# Nanobody mutations at a helical site on a sigma24 factor

The target is an RNA polymerase sigma24 factor from Micromonosporaceae, and the sequence used may cover only one domain. The binding site lies on helices that present aromatic and aliphatic side chains alongside polar and charged ones. All structures, and the direction of every change in binding, are computed predictions that no measurement has confirmed.

Target sequence: MSSEHEQFAAYFAARRDKVRRAAYLLCGDWHFADDLAQMAFVRLAQSWRRVRDRDALDAYVQTTLIRVYIAENRRWFRRRERTTDTVADPVLITVDRDGMADSVGRKLAVLAALRRLPPGQRAVLVARYFGDLSVAATAEALSCSTGTVKSQAARAINTMREYLSPLGMTIEGAIGDEVRDEPVRRV

Starting nanobody: QGQLVESGGGLVQPGGSLRLSCADAGDTSSFTAMAWYRQAPGKERELVARIGFFGIISYADFVKGRFTISRDNAKSTLYLQMNSLKPEDTAMYYCARIDFDFSSFSLRTYWGQGTRVTVSA

Backbone model:
């Protein structure tokens, strides 16, 4: 039987990129996304013995991520000093001769549109469509009704459509996870 | 649990360079962060550079591009390349590993013994 350590490490390795990307979609900053994802996995590790259903692990970590984002978002804006020393790989903005047809330009457009959503609407969109949480699980994570989740999702989708349609993009293509599997390198 | 062992400290003149190394003799999970901290006499220990749990690198503001943190995964060794050293960089430099500890159900920081860096005119 594998130890708790080995089981958790295997789960972390399999899900770290997805959870980190979800955090980035929520907050727009890789440094803050790292902190949020760390908090979610620490809480999963603390609850490891109680979350016995393997199908429930993904829902647990995504729910936890949403909850820590909401709780930490207020603190982040009050206390956060920008981190000017963070060195990230350059993001090449490449626009095909036909406009924003390439995957890099599409990702940047989606990120910009997400930043224009209110935090609650962004959380609903990320939870439902990137994190694959049900309406019920999303409502529980955000401490609101399923009706609120549905209405906030509809508003978020309309706002995203307004921003993306002039760019020739659809919501389905914009939010889909069609990115090449180029995970962040472990150091 | 293995021991973190720093090396590469010494005496250097302003503008000089040093490369610190930290050998990690213990087994670590993939959920690990590593960092360099420093402590000057009479001051609190402060973060210099960190490689987070997801590989994101961050530096303290005072580094201003002069230092580079890196890791050799095959050798389980963390490095800090320090260039353009200033007298203000004089301190004990510590390697740290941050892991989740299932016996305490919390993050634990493991420290090395430190290596001294002295920058004098």
């Amino acid at each position: 039987m594998s130890s708790e350590h080995e089981q958790f490490a295997a789960y972390f390795a399999a899900r770290r990129d997805k959870v980190r990307r979800a955090a980035y979609l929520l907050c727009g900053d890789w440094h803050f996304a790292d902190d949020l994802a760390q908090m979610a996995f620490v809480r999963l590790a603390q609850s490891w013995r109680r979350v016995r259903d393997r199908d429930a692990l993904d829902a647990y970590v995504q729910t936890t991520l949403i909850r820590v984002y909401i709780a930490e978002n207020r603190r982040w804006f009050r206390r956060r000093e920008r981190t000017t020393d963070t060195v990230a790989d350059p993001v090449l903005i490449t626009v095909d001769r036909d406009g924003m047809a390439d995957s890099v330009g599409r990702k940047l457009a989606v990120l910009a549109a997400l930043r224009r959503l209110p935090p609650g609407q962004r959380a609903v969109l990320v939870a439902r469509y990137f994190g694959d949480l049900s309406v019920a699980a999303t409502a529980e994570a955000l401490s609101c009704s399923t009706g609120t989740v549905k209405s906030q999702a509809a508003r978020a989708i309309n706002t995203m459509r307004e921003y993306l349609s002039p760019l020739g993009m659809t919501i389905e293509g914009a939010i889909g996870d069609e990115v090449r599997d180029e995970p962040v390198r472990r150091v | 649990q293995g021991q973190l062992v720093e090396s590469g400290g010494g005496l250097v003149q302003p503008g000089g360079s040093l490369r610190l190394s930290c050998a990690d003799a213990g087994d670590t999970s993939s959920f690990t962060a590593m960092a360099w901290y420093r402590q000057a006499p009479g001051k609190e220990r402060e973060l210099v550079a960190r490689i987070g749990f997801f590989g994101i690198i961050s530096y303290a503001d005072f580094v201003k591009g002069r230092f580079t943190i890196s890791r050799d995964n095959a050798k389980s060794t963390l490095y800090l390349q320090m260039n353009s050293l200033k007298p203000e960089d004089t301190a004990m430099y510590y390697c740290a590993r941050i892991d989740f500890d299932f016996s305490s159900f919390s993050l634990r920081t493991y420290w090395g013994q430190g290596t001294r860096v002295t920058v004098s005119a």

Numbering is sequential along each chain and follows no antibody scheme. Each candidate is made from the baseline, the best design so far, and compared with it.

## CDR1, CDR2 and the aromatic contacts

The first candidate is F54A/F102Y/L107I. Binder F54 in CDR2 lies against target F12, R16, R20, D34, A37, Q38 and F41. In CDR3, F102 meets target E4, H5, F8, A45 and W48, and L107 meets target V42. The predicted effect is negative, and no reliable binding pose emerges. Losing the F54 ring plausibly leaves a gap, but any of the three mutations could contribute.

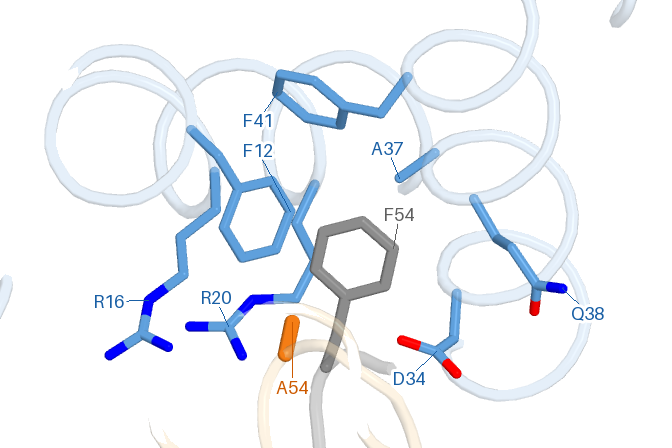
F54A among target F12, R16, R20 and F41, with the old side chain in gray, the new one in orange and target residues in blue. Dashes in these pictures mark polar contacts in a single prediction; the text follows the consensus of the predictions, so the two can differ.

F31Q alters a CDR1 ring that rests on target F8, F12, F41 and V42. This candidate comes out behind in the prediction, and its placement is uncertain. A polar amide is probably a poor partner for such a hydrophobic patch.

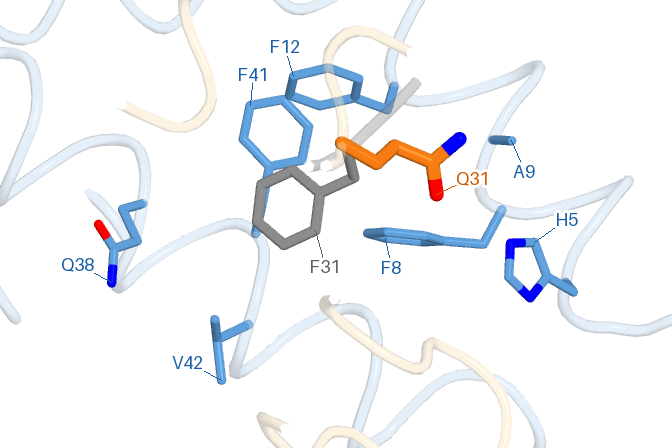
F31Q laid onto the baseline pose, near target F8, F12, F41 and V42.

R50K/F54I/S58G changes F54 along with two peripheral CDR2 residues: R50, which grazes target D34 and Q38, and S58, which grazes target H31. The prediction puts it behind, without a dependable pose. Beta-branched isoleucine may fit poorly, or glycine may loosen the backbone, but these effects cannot be separated.

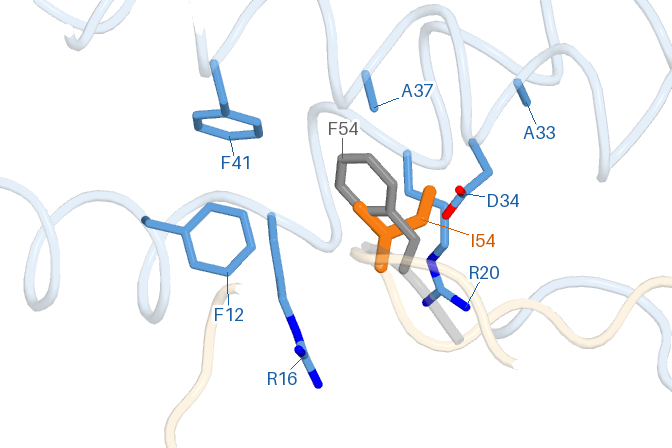
F54I beside target F12, R16, R20, D34 and F41.

S30D places an acid in CDR1, where serine lightly touches target A9 and F12. Its predicted effect is negative. No new contacts can be assigned, although a charged group may be costly to desolvate beside these nonpolar residues.

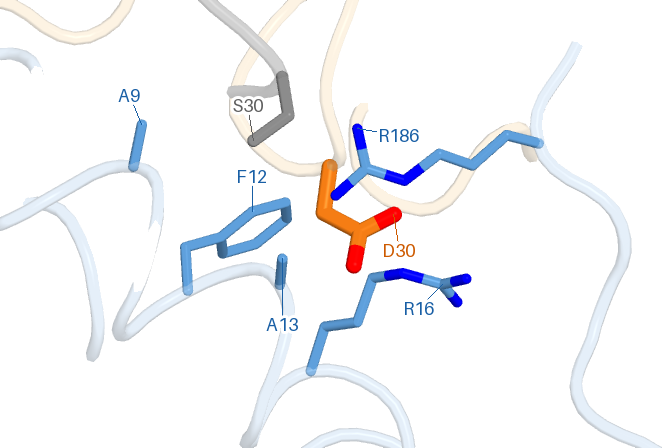
S30D laid onto the baseline pose, with target A9, F12, A13 and R16.

I56S replaces a CDR2 isoleucine that sits against target R20 and D34. The candidate comes out far ahead in the prediction and becomes the baseline. S56 forms a hydrogen bond to target D34, and the backbone of binder F54 gains one to target R16. A small hydroxyl group likely suits this charged edge better than a hydrocarbon, and it may also let the loop settle closer.

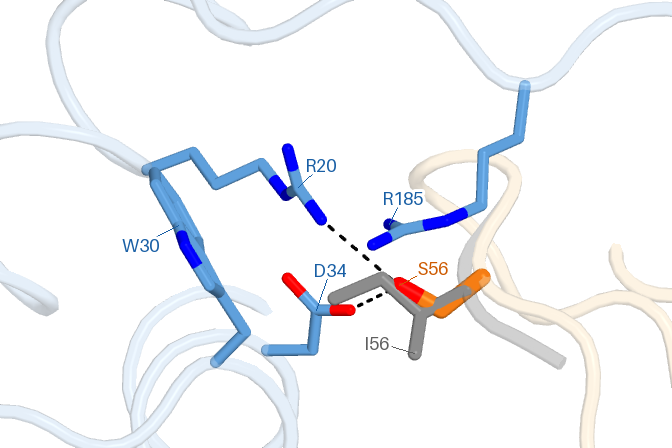
I56S next to target R20, W30 and D34.

With S56 in place, the next candidate is S30R/F31L/F102P. In this baseline, S30 hydrogen-bonds to the backbone of target A9, F31 covers the hydrophobic patch, and F102 contacts target E4, H5, F8, A45 and W48. The predicted effect is strongly negative, and the complex is poorly defined. Removing two rings and a hydroxyl group at once offers several explanations and isolates none.

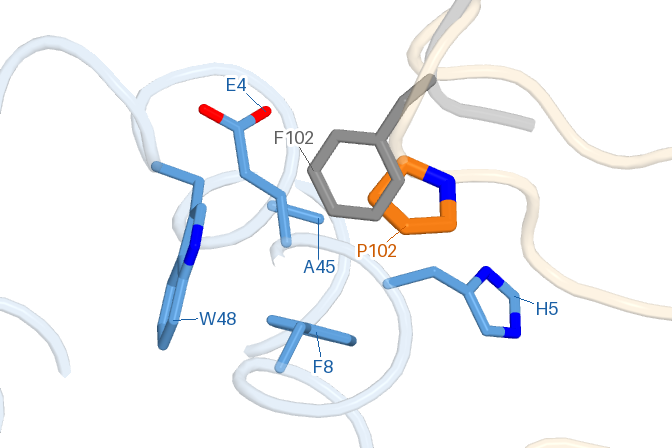
F102P with target E4, H5, F8, A45 and W48.

S30F changes only the serine bonded to the target A9 backbone. It falls far behind in the prediction, with no settled pose. Phenylalanine cannot make the side-chain hydrogen bond and may be too bulky this close to the helix.

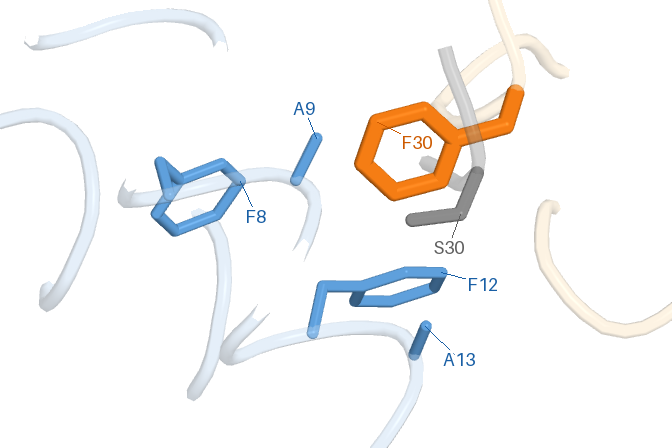
S30F near target F8, A9, F12 and A13.

S30L/F53Q/F100Q replaces the same serine and two rings: F53, which leans on target Q38, and F100, which covers target V42, A45 and Q46. Here the predicted effect is large and negative, and the binder cannot be placed reliably. Crowding at position 30 and lost aromatic packing are both possible causes.

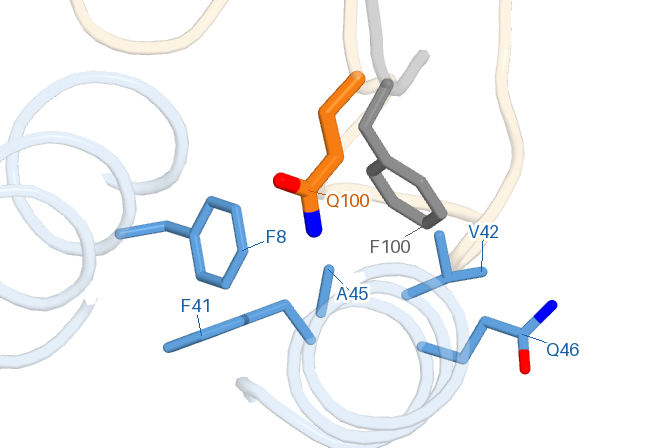
F100Q laid onto the baseline pose, beside target V42, A45 and Q46.

R50N shortens a side chain that now only brushes target Q38. The predicted effect is roughly neutral, so the baseline keeps R50. N50 makes no consistent target contact, which suggests that this position contributes little to the interface.

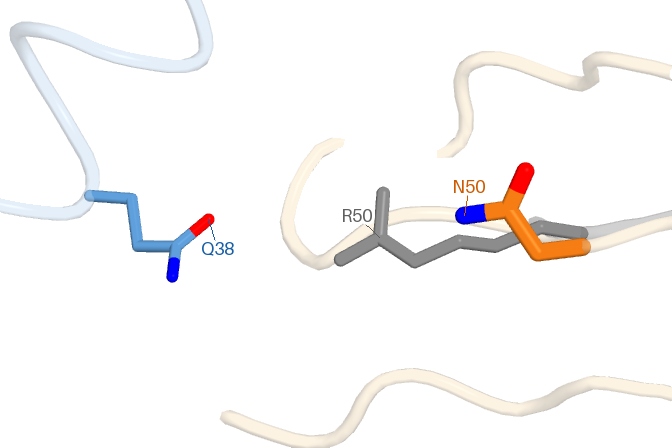
R50N and target Q38.

## CDR3 and the surface around target Q46

F102V exchanges the ring that contacts target E4, H5, F8, A45 and W48 for a small branched side chain. The candidate comes out far behind in the prediction and has no trustworthy pose. Hydrophobicity alone appears insufficient here, probably because valine lacks the reach and flat face needed to meet the target's aromatic residues.

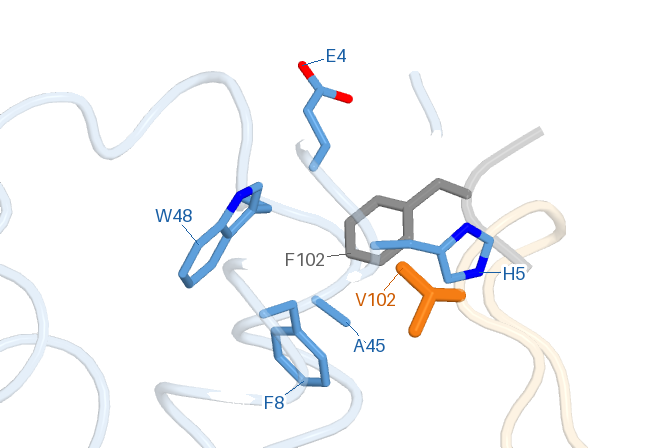
F102V among target E4, H5, F8, A45 and W48.

F100Y adds a hydroxyl group to the ring lying on target V42, A45 and Q46. The predicted effect is positive, and this candidate becomes the baseline. Y100 keeps that packing and adds a hydrogen bond to the backbone of target Q46, while binder S30 gains contact with target F12. The benefit likely comes from adding a polar interaction without giving up the ring.

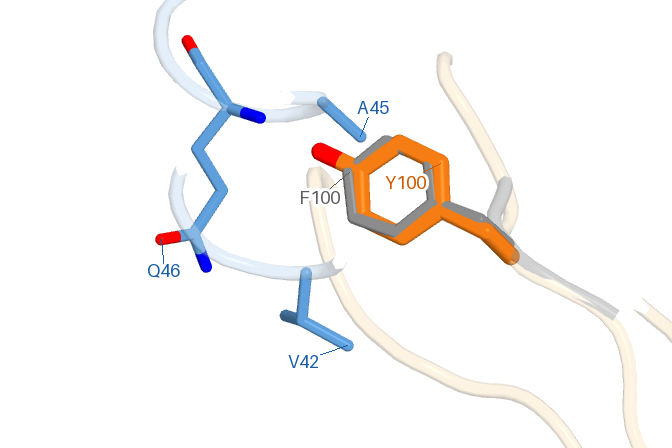
F100Y against target V42, A45 and Q46.

I57V/Y100F/F105K reverses that mutation and makes two others. Beforehand, I57 in CDR2 touches target V187, Y100 bonds to the target Q46 backbone, and F105 both rests on target Q46 and bonds to it through its own backbone. The combination comes out ahead in the prediction, and all three mutations carry forward.

V57 has no persistent target contact. F100 keeps its packing without the hydrogen bond, K105 keeps only the backbone bond, and binder S30 loses its packing against target F12. These contacts do not explain the gain. Lysine may suit an exposed edge near target E4, but no single mutation can be credited.

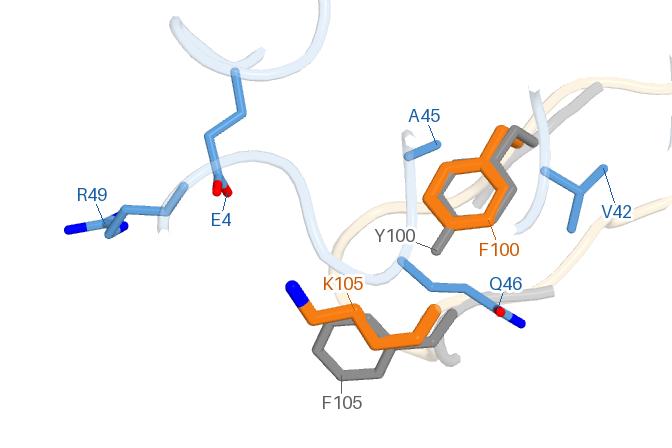
Y100F and F105K with target E4, V42, A45, Q46 and R49.

K105Y replaces the new lysine, whose only steady contact is its backbone bond to target Q46. The prediction places this candidate behind. Yet Y105 retains that bond, lies against target Q46 and adds hydrogen bonds to target E4 and R49, so the contacts do not account for the result. Exposed hydrogen bonds may gain little over bonds to water, and the lost positive charge may matter more.

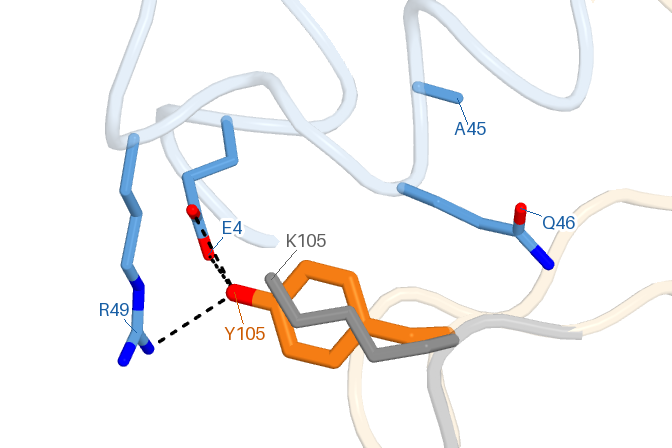
K105Y near target E4, A45, Q46 and R49.

S29F/S30P/K105F pairs another replacement of that lysine with two CDR1 mutations. S29 skims target F12, and S30 skims target A9 and F12. The predicted effect is strongly negative, leaving the binding pose unresolved. Proline and an adjacent bulky ring could distort CDR1, although the share due to K105F is unknown.

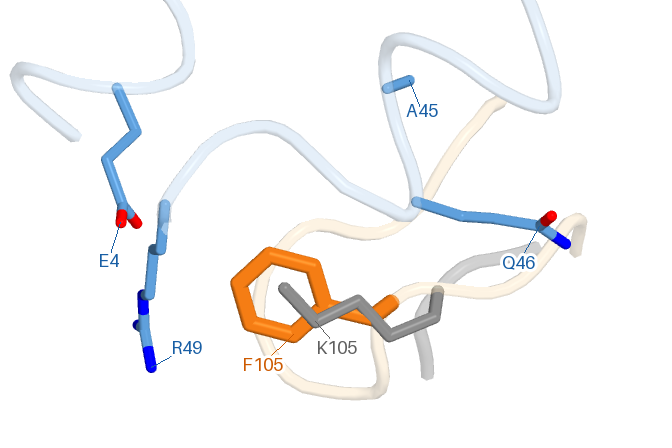
K105F beside target E4, A45, Q46 and R49.

## The patch around target F12 and F41

F31R puts a charged side chain in place of the ring on target F8, F12, F41 and V42. It comes out far behind in the prediction. The pose shifts, leaving R31 against target A9, and binder F100 loses contact with target Q46 while the backbone of binder F53 gains a bond to target R16. Together with F31Q, this suggests that the patch needs a nonpolar partner and helps set the binder's orientation.

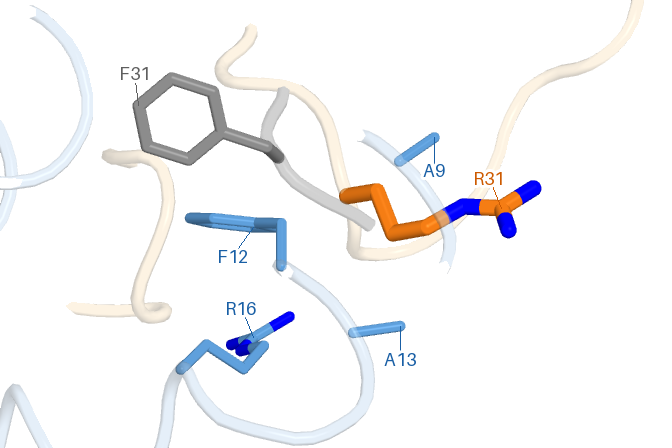
F31R with target A9, F12, A13 and R16, the earlier binder laid onto the candidate's pose.

F54L replaces the ring that spans target F12, R16, R20, D34, A37, Q38 and F41, at a position whose backbone also bonds to target R16. The candidate comes out about level in the prediction, and the baseline keeps F54. L54 loses target R16 and F41 but holds the other contacts. Binder S56 gains packing against target H31 and D34, plus a backbone bond to the latter.

Leucine apparently fills enough of the space, perhaps with compensation from S56. Alanine and isoleucine appear only alongside other mutations and on the starting design, so they cannot be compared directly with it.

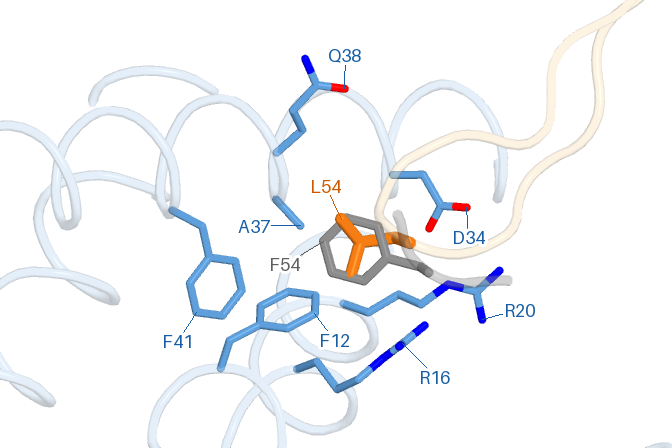
F54L among target F12, R16, R20, D34, A37, Q38 and F41.

## The interface as a whole

The best design carries I56S/I57V/F105K, with position 100 back at its original phenylalanine. In the prediction, it comes out far ahead of the starting nanobody, and its interface is modelled with confidence.

Final nanobody: QGQLVESGGGLVQPGGSLRLSCADAGDTSSFTAMAWYRQAPGKERELVARIGFFGSVSYADFVKGRFTISRDNAKSTLYLQMNSLKPEDTAMYYCARIDFDFSSKSLRTYWGQGTRVTVSA

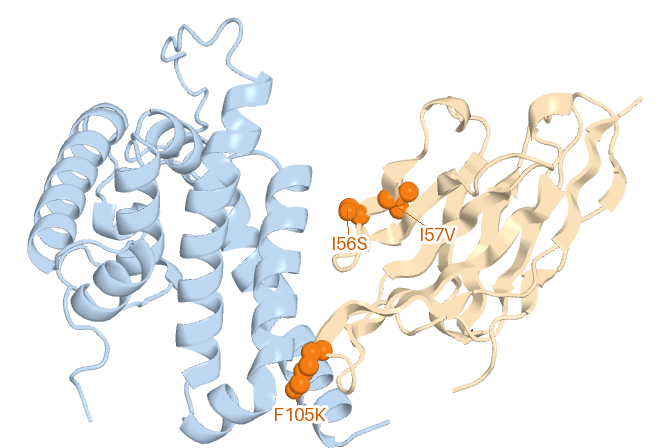
The final complex, with the target in pale blue, the binder in pale orange and side chains that differ from the start as orange spheres.

The predictions favor a binder with a hydrophobic center and polar edges. Binder F31, on target F8, F12, F41 and V42, and binder F102, beside target H5, F8 and W48, are the clearest anchors, and phenylalanine is the best residue tried at both. Position 54 suits a large hydrophobic side chain, either phenylalanine or leucine. Position 100 accepts either phenylalanine or tyrosine, with tyrosine ahead in the only direct comparison. Binder F53 and L107 add packing, though neither is tested alone.

At the edges, the predictions favor a small hydrogen-bonding residue at binder position 56, facing target D34, and serine at position 30. Lysine is preferred to tyrosine at position 105, where the backbone supplies the bond to target Q46. The mutations to avoid for predicted binding are polar or charged residues at 31, a small aliphatic residue at 102, and bulky or acidic residues at 30.